Changes to an antibody Fv against an Alphaproteobacteria toxin

An arginine sits beside two phenylalanines near the end of a largely acidic helix in the target, a toxin from Alphaproteobacteria. This helix, with nearby strand and loop residues, forms the site for an antibody Fv. All structures and binding outcomes described here come from computation, and none has been measured.

Target: MAEYRLSERTRADLIDIYDFTESRFGKYQAEAYYAGLIRSFGLLADFPLIGQQVDELAAGYRRFRFQSHLIFYTVQPDHVEIRAILHGAQDIRPQLFD

Starting design: VH: EVQLVESGGGLVQPGGSLRLSCAASGFTFSKYNMSWVRQAPGKGLEWVSLIAKSGYNKYYADSVKGRFTISRDNSKNTLYLQMNSLRAEDTAVYYCARDEKLDGKSAFGVWGQGTLVTVSS VL: DIQMTQSPSSLSASVGDRVTITCQASQDIDRTLNWYQQKPGKAPKLLIYDASKLHTGVPSRFSGSGSGTDFTFTISSLQPEDIATYYCQQDAAYTFTFGQGTKVEIK

Structure prediction before any mutation:
């Protein structure tokens, strides 16, 4: 079975996204959105190369869109590492990945 | 007592830089999203920037994107705003505000008294 | 970008009058609208959140209503201490916008 792992930053991103979604759209929508993000991690674990290469932002990184968010990840020998989840409206620059 | 105290305002030339600080006390700073809101003399309120409780996720009004950087140090209970390439239209009182989660809804429930930034040659 | 339009921009009323301020959003924001009071020389103060809920310590003469794009703020009986500018504010998406403000004065 393919495996994914979440970075410390990604765990914080999930909390931030849940808080914002709940504040704007309520608990039911926040739970549904969270579940969609988790399903996307599973998809990336099964198909590690499906995301777009974004080496210009950070070497070895790939990007996959889920609705309003971009999932950034790297492919490791035995798993994918989910590195960050950023809203598409953020000013996404290489310094975010240091 | 819950308190927010801004500092670092002053007079600066166009193109210059300033760093604002907001010292928080009386609450668990790391549990709250924080925001900067400004008000030009005689004008209304304008939201400037917000930073999530983690410090990772940052959002900006279009008028300041690329020039201002919000940051926080949760170990020092301090919010920052680095302002670069300042313009005359950035002249304002800058307020730090705590984003309240009231019944799951967002609102700015705690405000500092503000710090004045004047951008003039 | 969600624009917030307040009406009127200013008003004068007598003590005891009912005062109504409206706020219109450029798109449906459900109930994600807050009202603030700012007295001269002071920081803003949150009065109402989620369109109609009173923040702790706010007098019951203040109320809010509406959803979608049209919102109303009411002072049921204007008091001398209510001289202030009032702002609506939306927090939909990851950006926040304030209305331009409504200045309330006593005749």
């Amino acid at each position: 079975m393919a495996e994914y792992r979440l970075s410390e930053r990604t765990r914080a991103d999930l909390i931030d996204i849940y808080d914002f979604t709940e504040s704007r759209f309520g608990k039911y929508q926040a739970e549904a959105y969270y579940a969609g993000l988790i399903r996307s991690f599973g998809l990336l674990a099964d198909f590690p190369l499906i995301g777009q290469q974004v080496d210009e932002l950070a070497a070895g990184y790939r990007r996959f869109r889920f609705q309003s968010h971009l999932i950034f990840y790297t492919v490791q020998p035995d798993h994918v590492e989910i590195r960050a989840i950023l809203h598409g409206a953020q000013d996404i620059r290489p310094q975010l990945f240091d | 007592e819950v308190q927010l105290v801004e500092s670092g305002g002053g007079l600066v030339q166009p193109g210059g830089s300033l760093r604002l600080s907001c010292a928080a006390s009386g609450f668990t700073f790391s549990k709250y999203n924080m925001s900067w809101v400004r008000q030009a003399p005689g004008k209304g309120l304008e939201w400037v920037s917000l930073i999530a409780k983690s410090g990772y996720n940052k959002y900006y009004a279009d008028s300041v994107k690329g020039r201002f950087t919000i940051s926080r140090d949760n170990s020092k209970n301090t919010l920052y705003l680095q302002m670069n390439s300042l313009r005359a239209e950035d002249t304002a009182v800058y307020y730090c505000a705590r984003d309240e989660k009231l019944d799951g809804k967002s609102a700015f429930g705690v405000w500092g008294q503000g710090t004045l930034v004047t951008v003039s040659s | 970008d969600i624009q917030m339009t307040q009406s009127p921009s200013s008003l004068s009323a007598s003590v005891g009058d009912r005062v109504t301020i409206t706020c219109q959003a450029s798109q449906d924001i459900d109930r994600t609208l807050n009202w603030y009071q700012q007295k001269p020389g002071k920081a803003p103060k949150l009065l109402i959140y989620d369109a109609s809920k009173l923040h702790t310590g706010v007098p019951s003469r203040f109320s809010g209503s509406g959803s979608g794009t049209d919102f109303t703020f009411t002072i049921s009986s204007l008091q001398p201490e209510d001289i202030a500018t009032y702002y609506c504010q939306q927090d939909a998406a990851y950006t926040f916008t304030f209305g331009q403000g409504t200045k309330v004065e006593i005749k």

Binder residues carry H: for the heavy chain or L: for the light chain, and target residues have no prefix. Numbering is sequential along each chain and follows no antibody scheme.

In the starting model, CDR-H2 hydrogen bonds to Asp13, Asp16 and Gln90, while H:Lys53 and H:Lys101 pair with acids on the helix. L:Thr32 and L:Ala92 rest against Arg24, and L:Tyr94 against Phe20 and His87. This design is the first running best. Each candidate is made from the running best and compared with it.

Candidate 1, H:G104L, is predicted to destabilize the complex strongly. The CDR-H3 glycine only grazes Glu22 and Ser23, and with leucine the Fv cannot be placed reliably. The loop may need glycine's small size or backbone freedom.

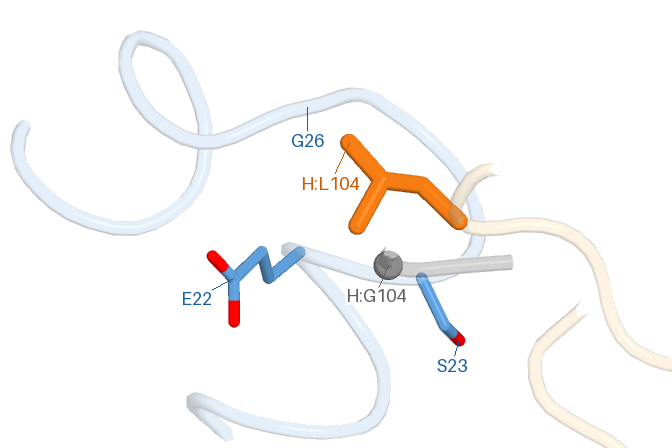
H:G104L near Glu22, Ser23 and Gly26, with the old side chain in gray, the new one in orange and target residues in blue. The close-ups each come from a single predicted structure, whose polar contacts are dashed; the text goes by what most predictions agree on, which may be fewer bonds.

Candidate 2 carries H:K101H, which is predicted to destabilize the complex. The lysine forms salt bridges with Asp19 and Glu22, whereas the variant has no dependable pose. Histidine is shorter and mostly neutral, so it probably serves these acids poorly.

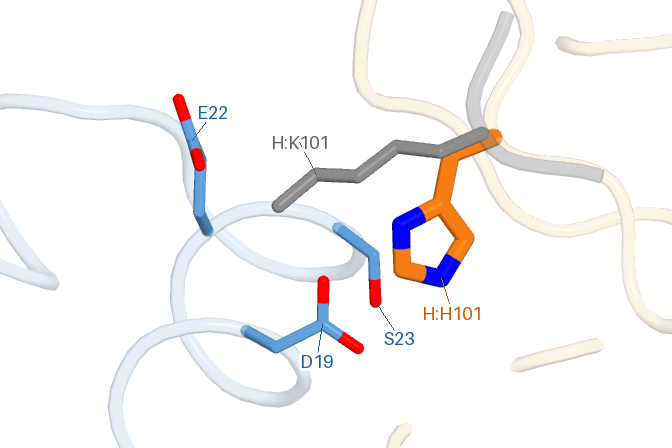
H:K101H beside Asp19, Glu22 and Ser23.

Candidate 3 combines L:D28Y and L:Y94L, and is predicted to destabilize the complex greatly. L:Asp28 makes only marginal contact with Arg24, while L:Tyr94 in CDR-L3 lies against Phe20 and His87. Losing that ring is a plausible cause, but the new pose is uncertain and neither change is isolated.

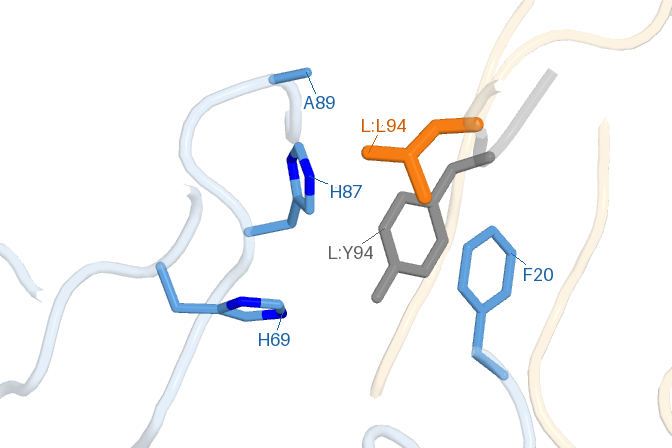
L:Y94L with Phe20, His69, His87 and Ala89.

In candidate 4, H:S54V and L:Y94I together are predicted to destabilize the complex severely. Valine lacks the hydroxyl that H:Ser54 can offer Asp16, and isoleucine has no flat face for Phe20 and His87. Either loss could matter, and no trustworthy pose emerges to separate them.

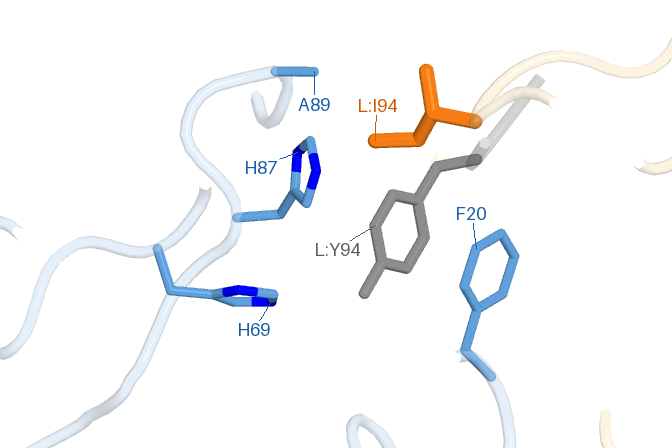
L:Y94I, laid onto the earlier design's pose, with Phe20, His69, His87 and Ala89.

Candidate 5 pairs H:K58D with H:G104N and is predicted to destabilize the complex. H:Lys58 only brushes Gln90, as H:Gly104 does Glu22 and Ser23, and the variant's placement is too uncertain to read. Replacing the glycine may again strain the loop, or an added acid may suit this acidic site poorly.

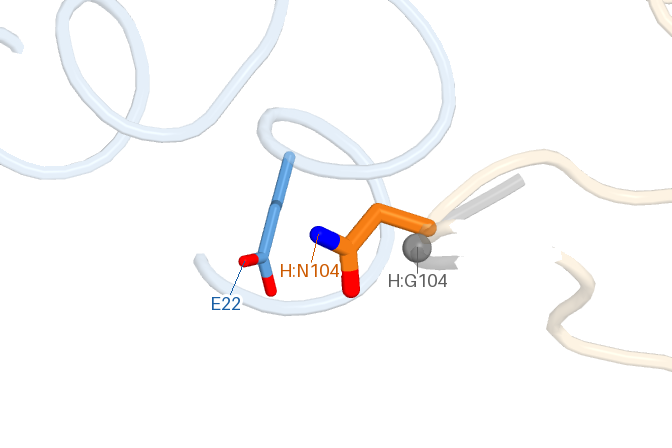
H:G104N next to Glu22.

Candidate 6 makes H:A52M and H:S106A, a pair predicted to stabilize the complex. H:Ala52 touches only Asp16, but the longer methionine also reaches the hydrophobic ring of Phe20. H:Ser106 hardly meets Ser23, while its alanine replacement rests on Arg24. That arginine also gains a salt bridge from H:Asp99 and a backbone hydrogen bond from L:Asp91, and H:Tyr59 settles against His87. Added nonpolar contact may seat the Fv more closely, though the two changes share the credit. This becomes the running best.

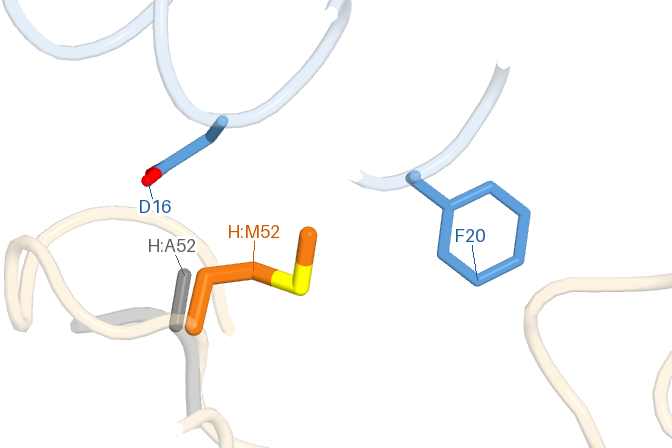
H:A52M with Asp16 and Phe20.

Candidate 7, L:T32V, is predicted to stabilize the complex. The CDR-L1 threonine contacts Arg24, and valine contacts both Arg24 and Phe25. A methyl in place of a hydroxyl probably suits the phenyl ring better. Nearby, H:Ala106 gains a hydrogen bond between its backbone and that of Ser23, and L:Asp91 trades packing against Arg24 for a salt bridge. The change is carried forward.

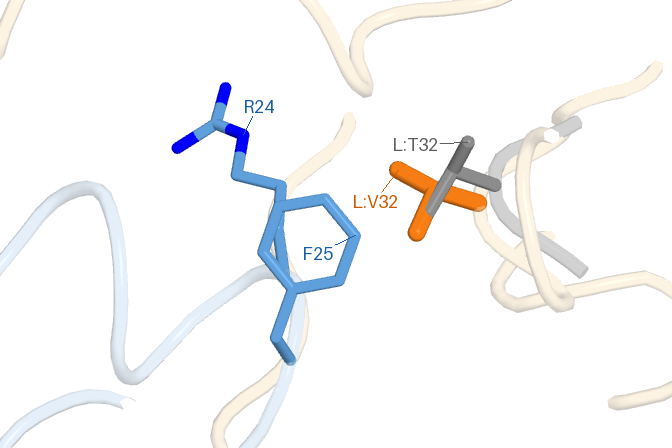
L:T32V beside Arg24 and Phe25.

With L:Y94F alone, candidate 8 is predicted to destabilize the complex strongly. In the running best, the tyrosine touches Phe20, His69 and His87. Phenylalanine loses His69, and both the H:Ala106 bond to Ser23 and the L:Val32 contact with Phe25 disappear. Only a hydroxyl has been removed, which suggests that the tip of the tyrosine helps position the wider interface. The tyrosine stays.

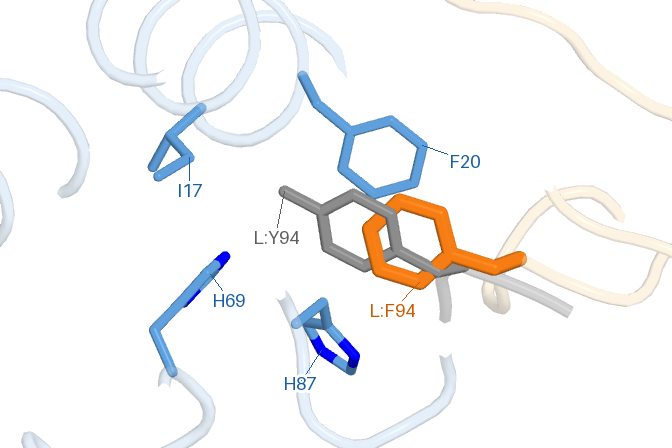
L:Y94F among Ile17, Phe20, His69 and His87.

Candidate 9 joins H:D99S to H:A106E and is predicted to destabilize the complex greatly. Serine gives up the salt bridge from H:Asp99 to Arg24. H:Glu106 forms its own bridge to that arginine and touches Ser23, but the backbone bond to Ser23 is lost, as is the L:Val32 contact with Phe25. Where the acid sits appears to matter, and neither change is kept.

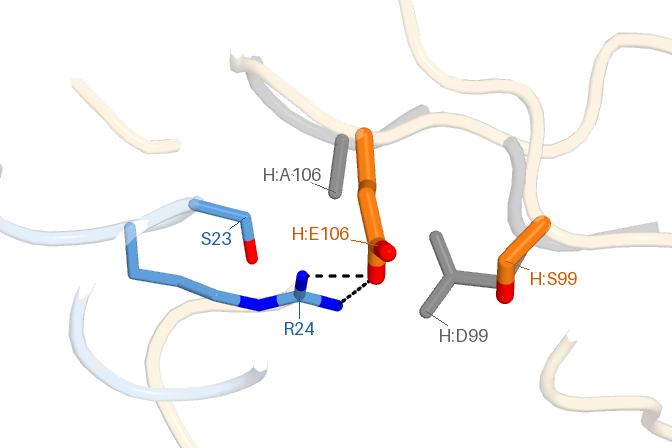
H:A106E and H:D99S with Ser23 and Arg24.

In candidate 10, H:D99E is predicted to stabilize the complex. Both acids form a salt bridge with Arg24, so the contacts alone do not explain the gain. Glutamate's extra methylene may let the charges meet with less strain. The change joins the running best.

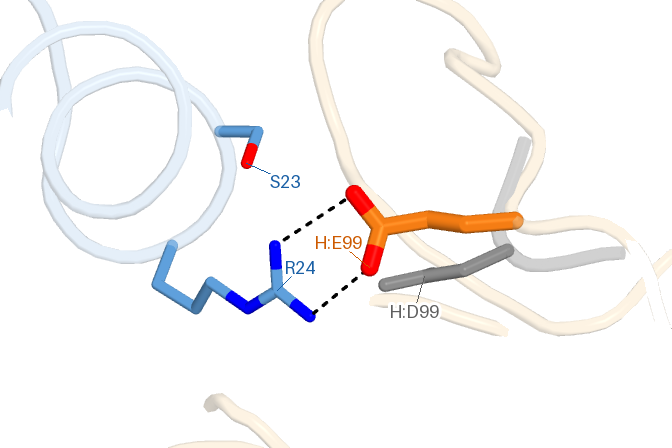
H:D99E near Ser23 and Arg24.

Candidate 11, H:K101R, is predicted to leave stability about the same. The lysine's salt bridge with Asp19 gives way to arginine contact with Ser23, and H:Lys53 loses its packing against Asp19. Given the earlier histidine result, a long positive side chain may matter more here than one particular bridge. The running best keeps lysine.

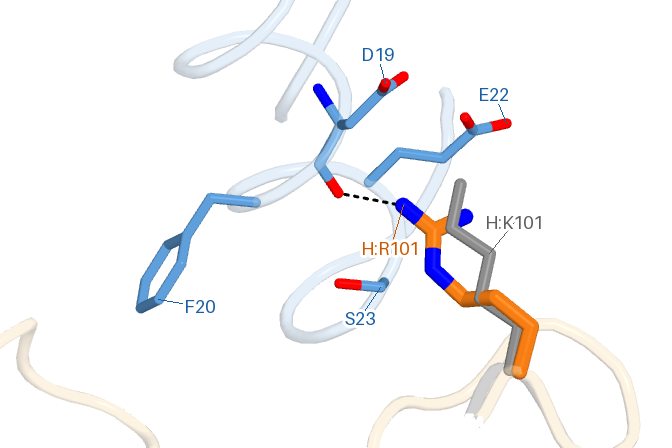
H:K101R with Asp19, Phe20, Glu22 and Ser23.

For candidate 12, with L:D30G and L:D91N, predicted stability is essentially unchanged. Glycine drops the L:Asp30 contact with Phe25. Asparagine keeps the backbone hydrogen bond to Arg24 without the salt bridge, and L:Tyr94 loses touch with His69. These contacts seem dispensable unless the changes offset each other, so losing His69 is unlikely to explain the L:Y94F result by itself. Neither change is adopted.

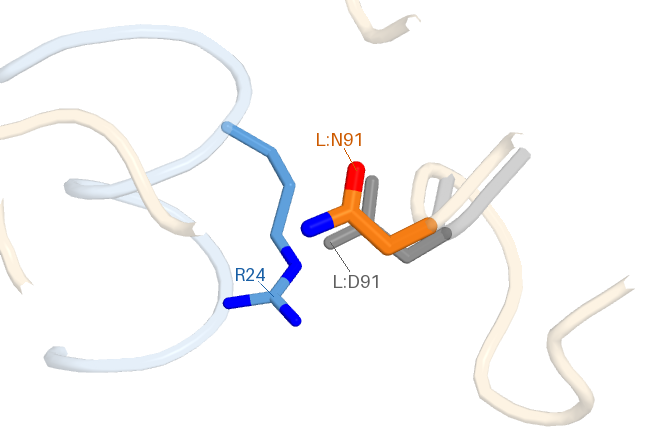
L:D91N beside Arg24.

Candidate 13 brings H:K53H and L:Y94T, which are predicted to destabilize the complex severely. Histidine loses the lysine's salt bridge with Asp19 and only skims the helix. Threonine touches His87 and Ala89 but misses Phe20 and His69. H:Tyr59 also loses its hydrogen bond to Gln90, and L:Val32 leaves Arg24 and Phe25. New contacts, including H:Asn33 with Asp19 and H:Lys101 with Glu22, apparently do not compensate. Either change could be responsible, and both are dropped.

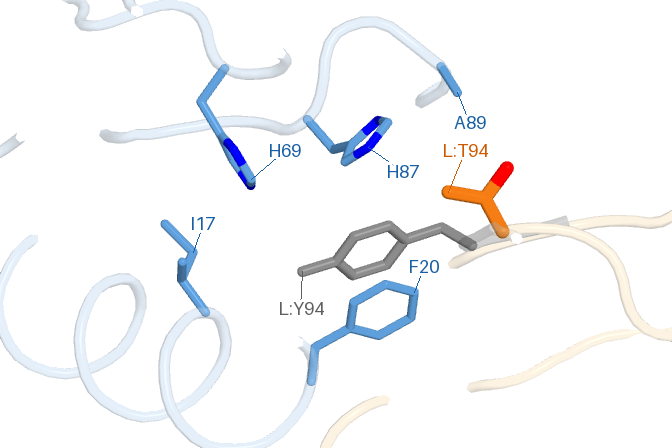
L:Y94T with Ile17, Phe20, His69, His87 and Ala89.

L:F96R, in candidate 14, is predicted to destabilize the complex strongly. The phenylalanine lies against Phe20, whereas arginine puts a positive charge close to Arg24. Contacts with Ser23, Phe25 and His69 vanish elsewhere. Repulsion and lost aromatic packing probably both contribute, and the phenylalanine is retained.

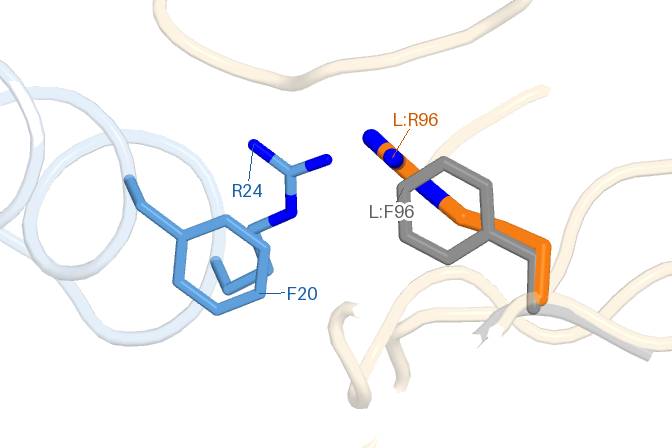
L:F96R near Phe20 and Arg24.

Candidate 15 carries L:V32R and is predicted to destabilize the complex greatly. Unlike valine, arginine hydrogen bonds to the backbone of Ser23 and Arg24, but it loses Phe25 and brings a like charge beside Arg24. The salt bridges from H:Lys101 to Asp19 and from L:Asp91 to Arg24 break, along with the H:Ala106 bond to Ser23. These costs seem to outweigh the new bonds, and valine remains.

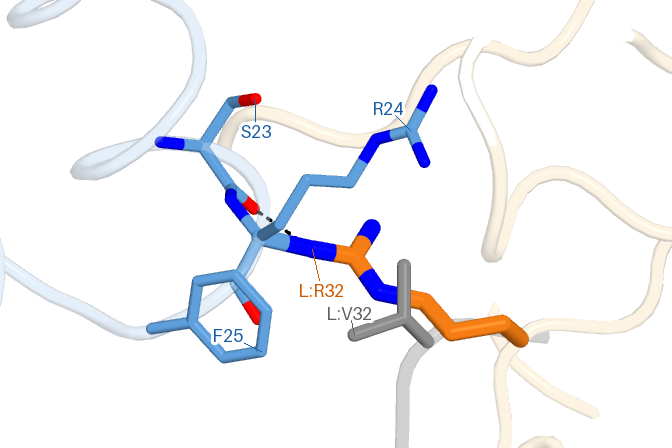
L:V32R with Ser23, Arg24 and Phe25.

Together, H:F29V and H:F108L in candidate 16 are predicted to stabilize the complex. Neither position, in CDR-H1 and CDR-H3 respectively, has a lasting contact with the target before or after, so the contacts offer no explanation. Smaller side chains might adjust how the loops sit. Both changes enter the running best.

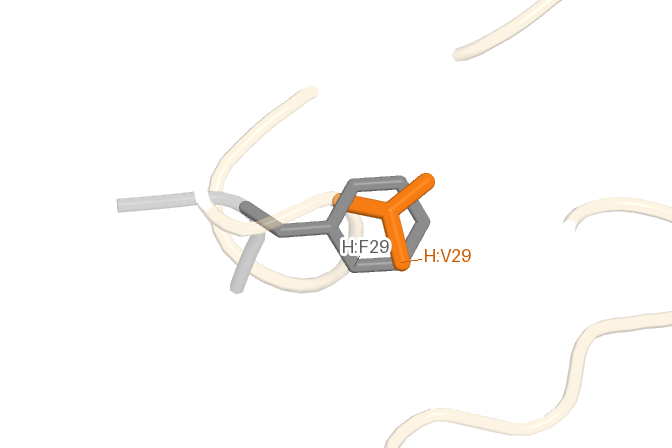
H:F29V, with no target residue close enough to draw.

Candidate 17 combines H:K101R and L:T95P, with little predicted effect on stability. Arginine exchanges the bridge to Asp19 for one to Glu22 and touches Ser23, while proline loses the threonine's faint contact with Ala89. L:Tyr94 picks up Ala89, and H:Ser54 loses its backbone hydrogen bond to Asp16. Gains and losses may cancel, and the running best stands.

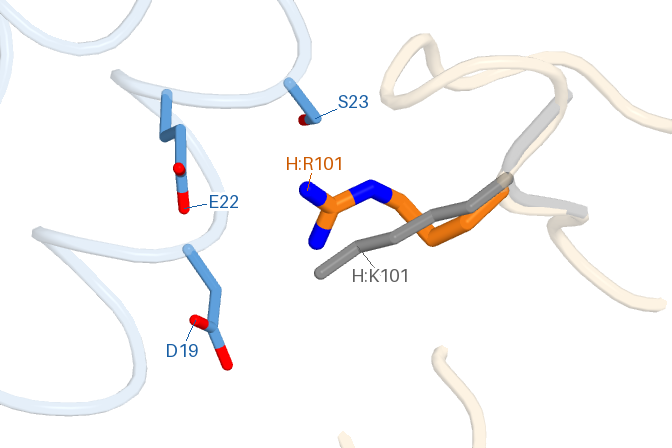
H:K101R beside Asp19, Glu22 and Ser23.

The best design overall is candidate 16. Its accumulated changes, H:F29V, H:A52M, H:D99E, H:S106A, H:F108L and L:T32V, are predicted to stabilize the complex greatly relative to the start.

Final design: VH: EVQLVESGGGLVQPGGSLRLSCAASGFTVSKYNMSWVRQAPGKGLEWVSLIMKSGYNKYYADSVKGRFTISRDNSKNTLYLQMNSLRAEDTAVYYCAREEKLDGKAALGVWGQGTLVTVSS VL: DIQMTQSPSSLSASVGDRVTITCQASQDIDRVLNWYQQKPGKAPKLLIYDASKLHTGVPSRFSGSGSGTDFTFTISSLQPEDIATYYCQQDAAYTFTFGQGTKVEIK

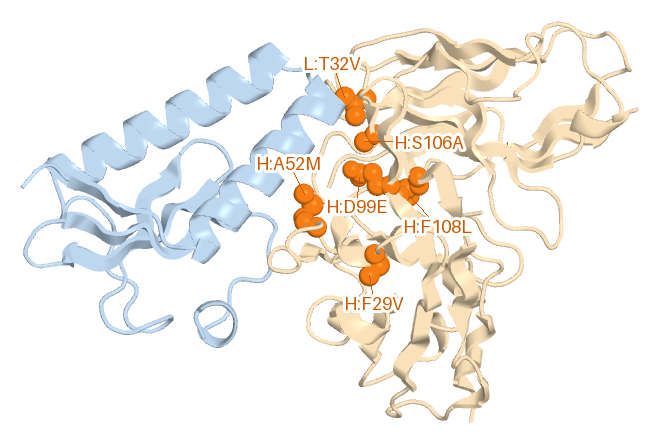
The whole final complex, with the target in pale blue, the binder in pale orange and side chains that differ from the start as orange spheres.

Against this target, the predictions favor a well-placed acid for Arg24 and nonpolar side chains around it. Glutamate is preferred to aspartate at H:99, even though it lies near Asp19. L:Val32 covers Arg24 and Phe25, while H:Met52, L:Tyr94 and L:Phe96 gather around Phe20. H:Ala106, introduced together with the methionine, bonds to the backbone of Ser23.

Along the acidic part of the helix, the favored design keeps long positive side chains at H:53 and H:101. It also keeps hydrogen bonds from H:Ser54, H:Asn57 and H:Tyr59 across Asp13, Asp16 and Gln90, although no candidate tests these three individually. The predictions argue against arginine at L:32 or L:96, next to Arg24, and against moving the acid from H:99 to H:106. They also favor leaving glycine at H:104 and tyrosine at L:94, where even phenylalanine is predicted to destabilize the complex strongly.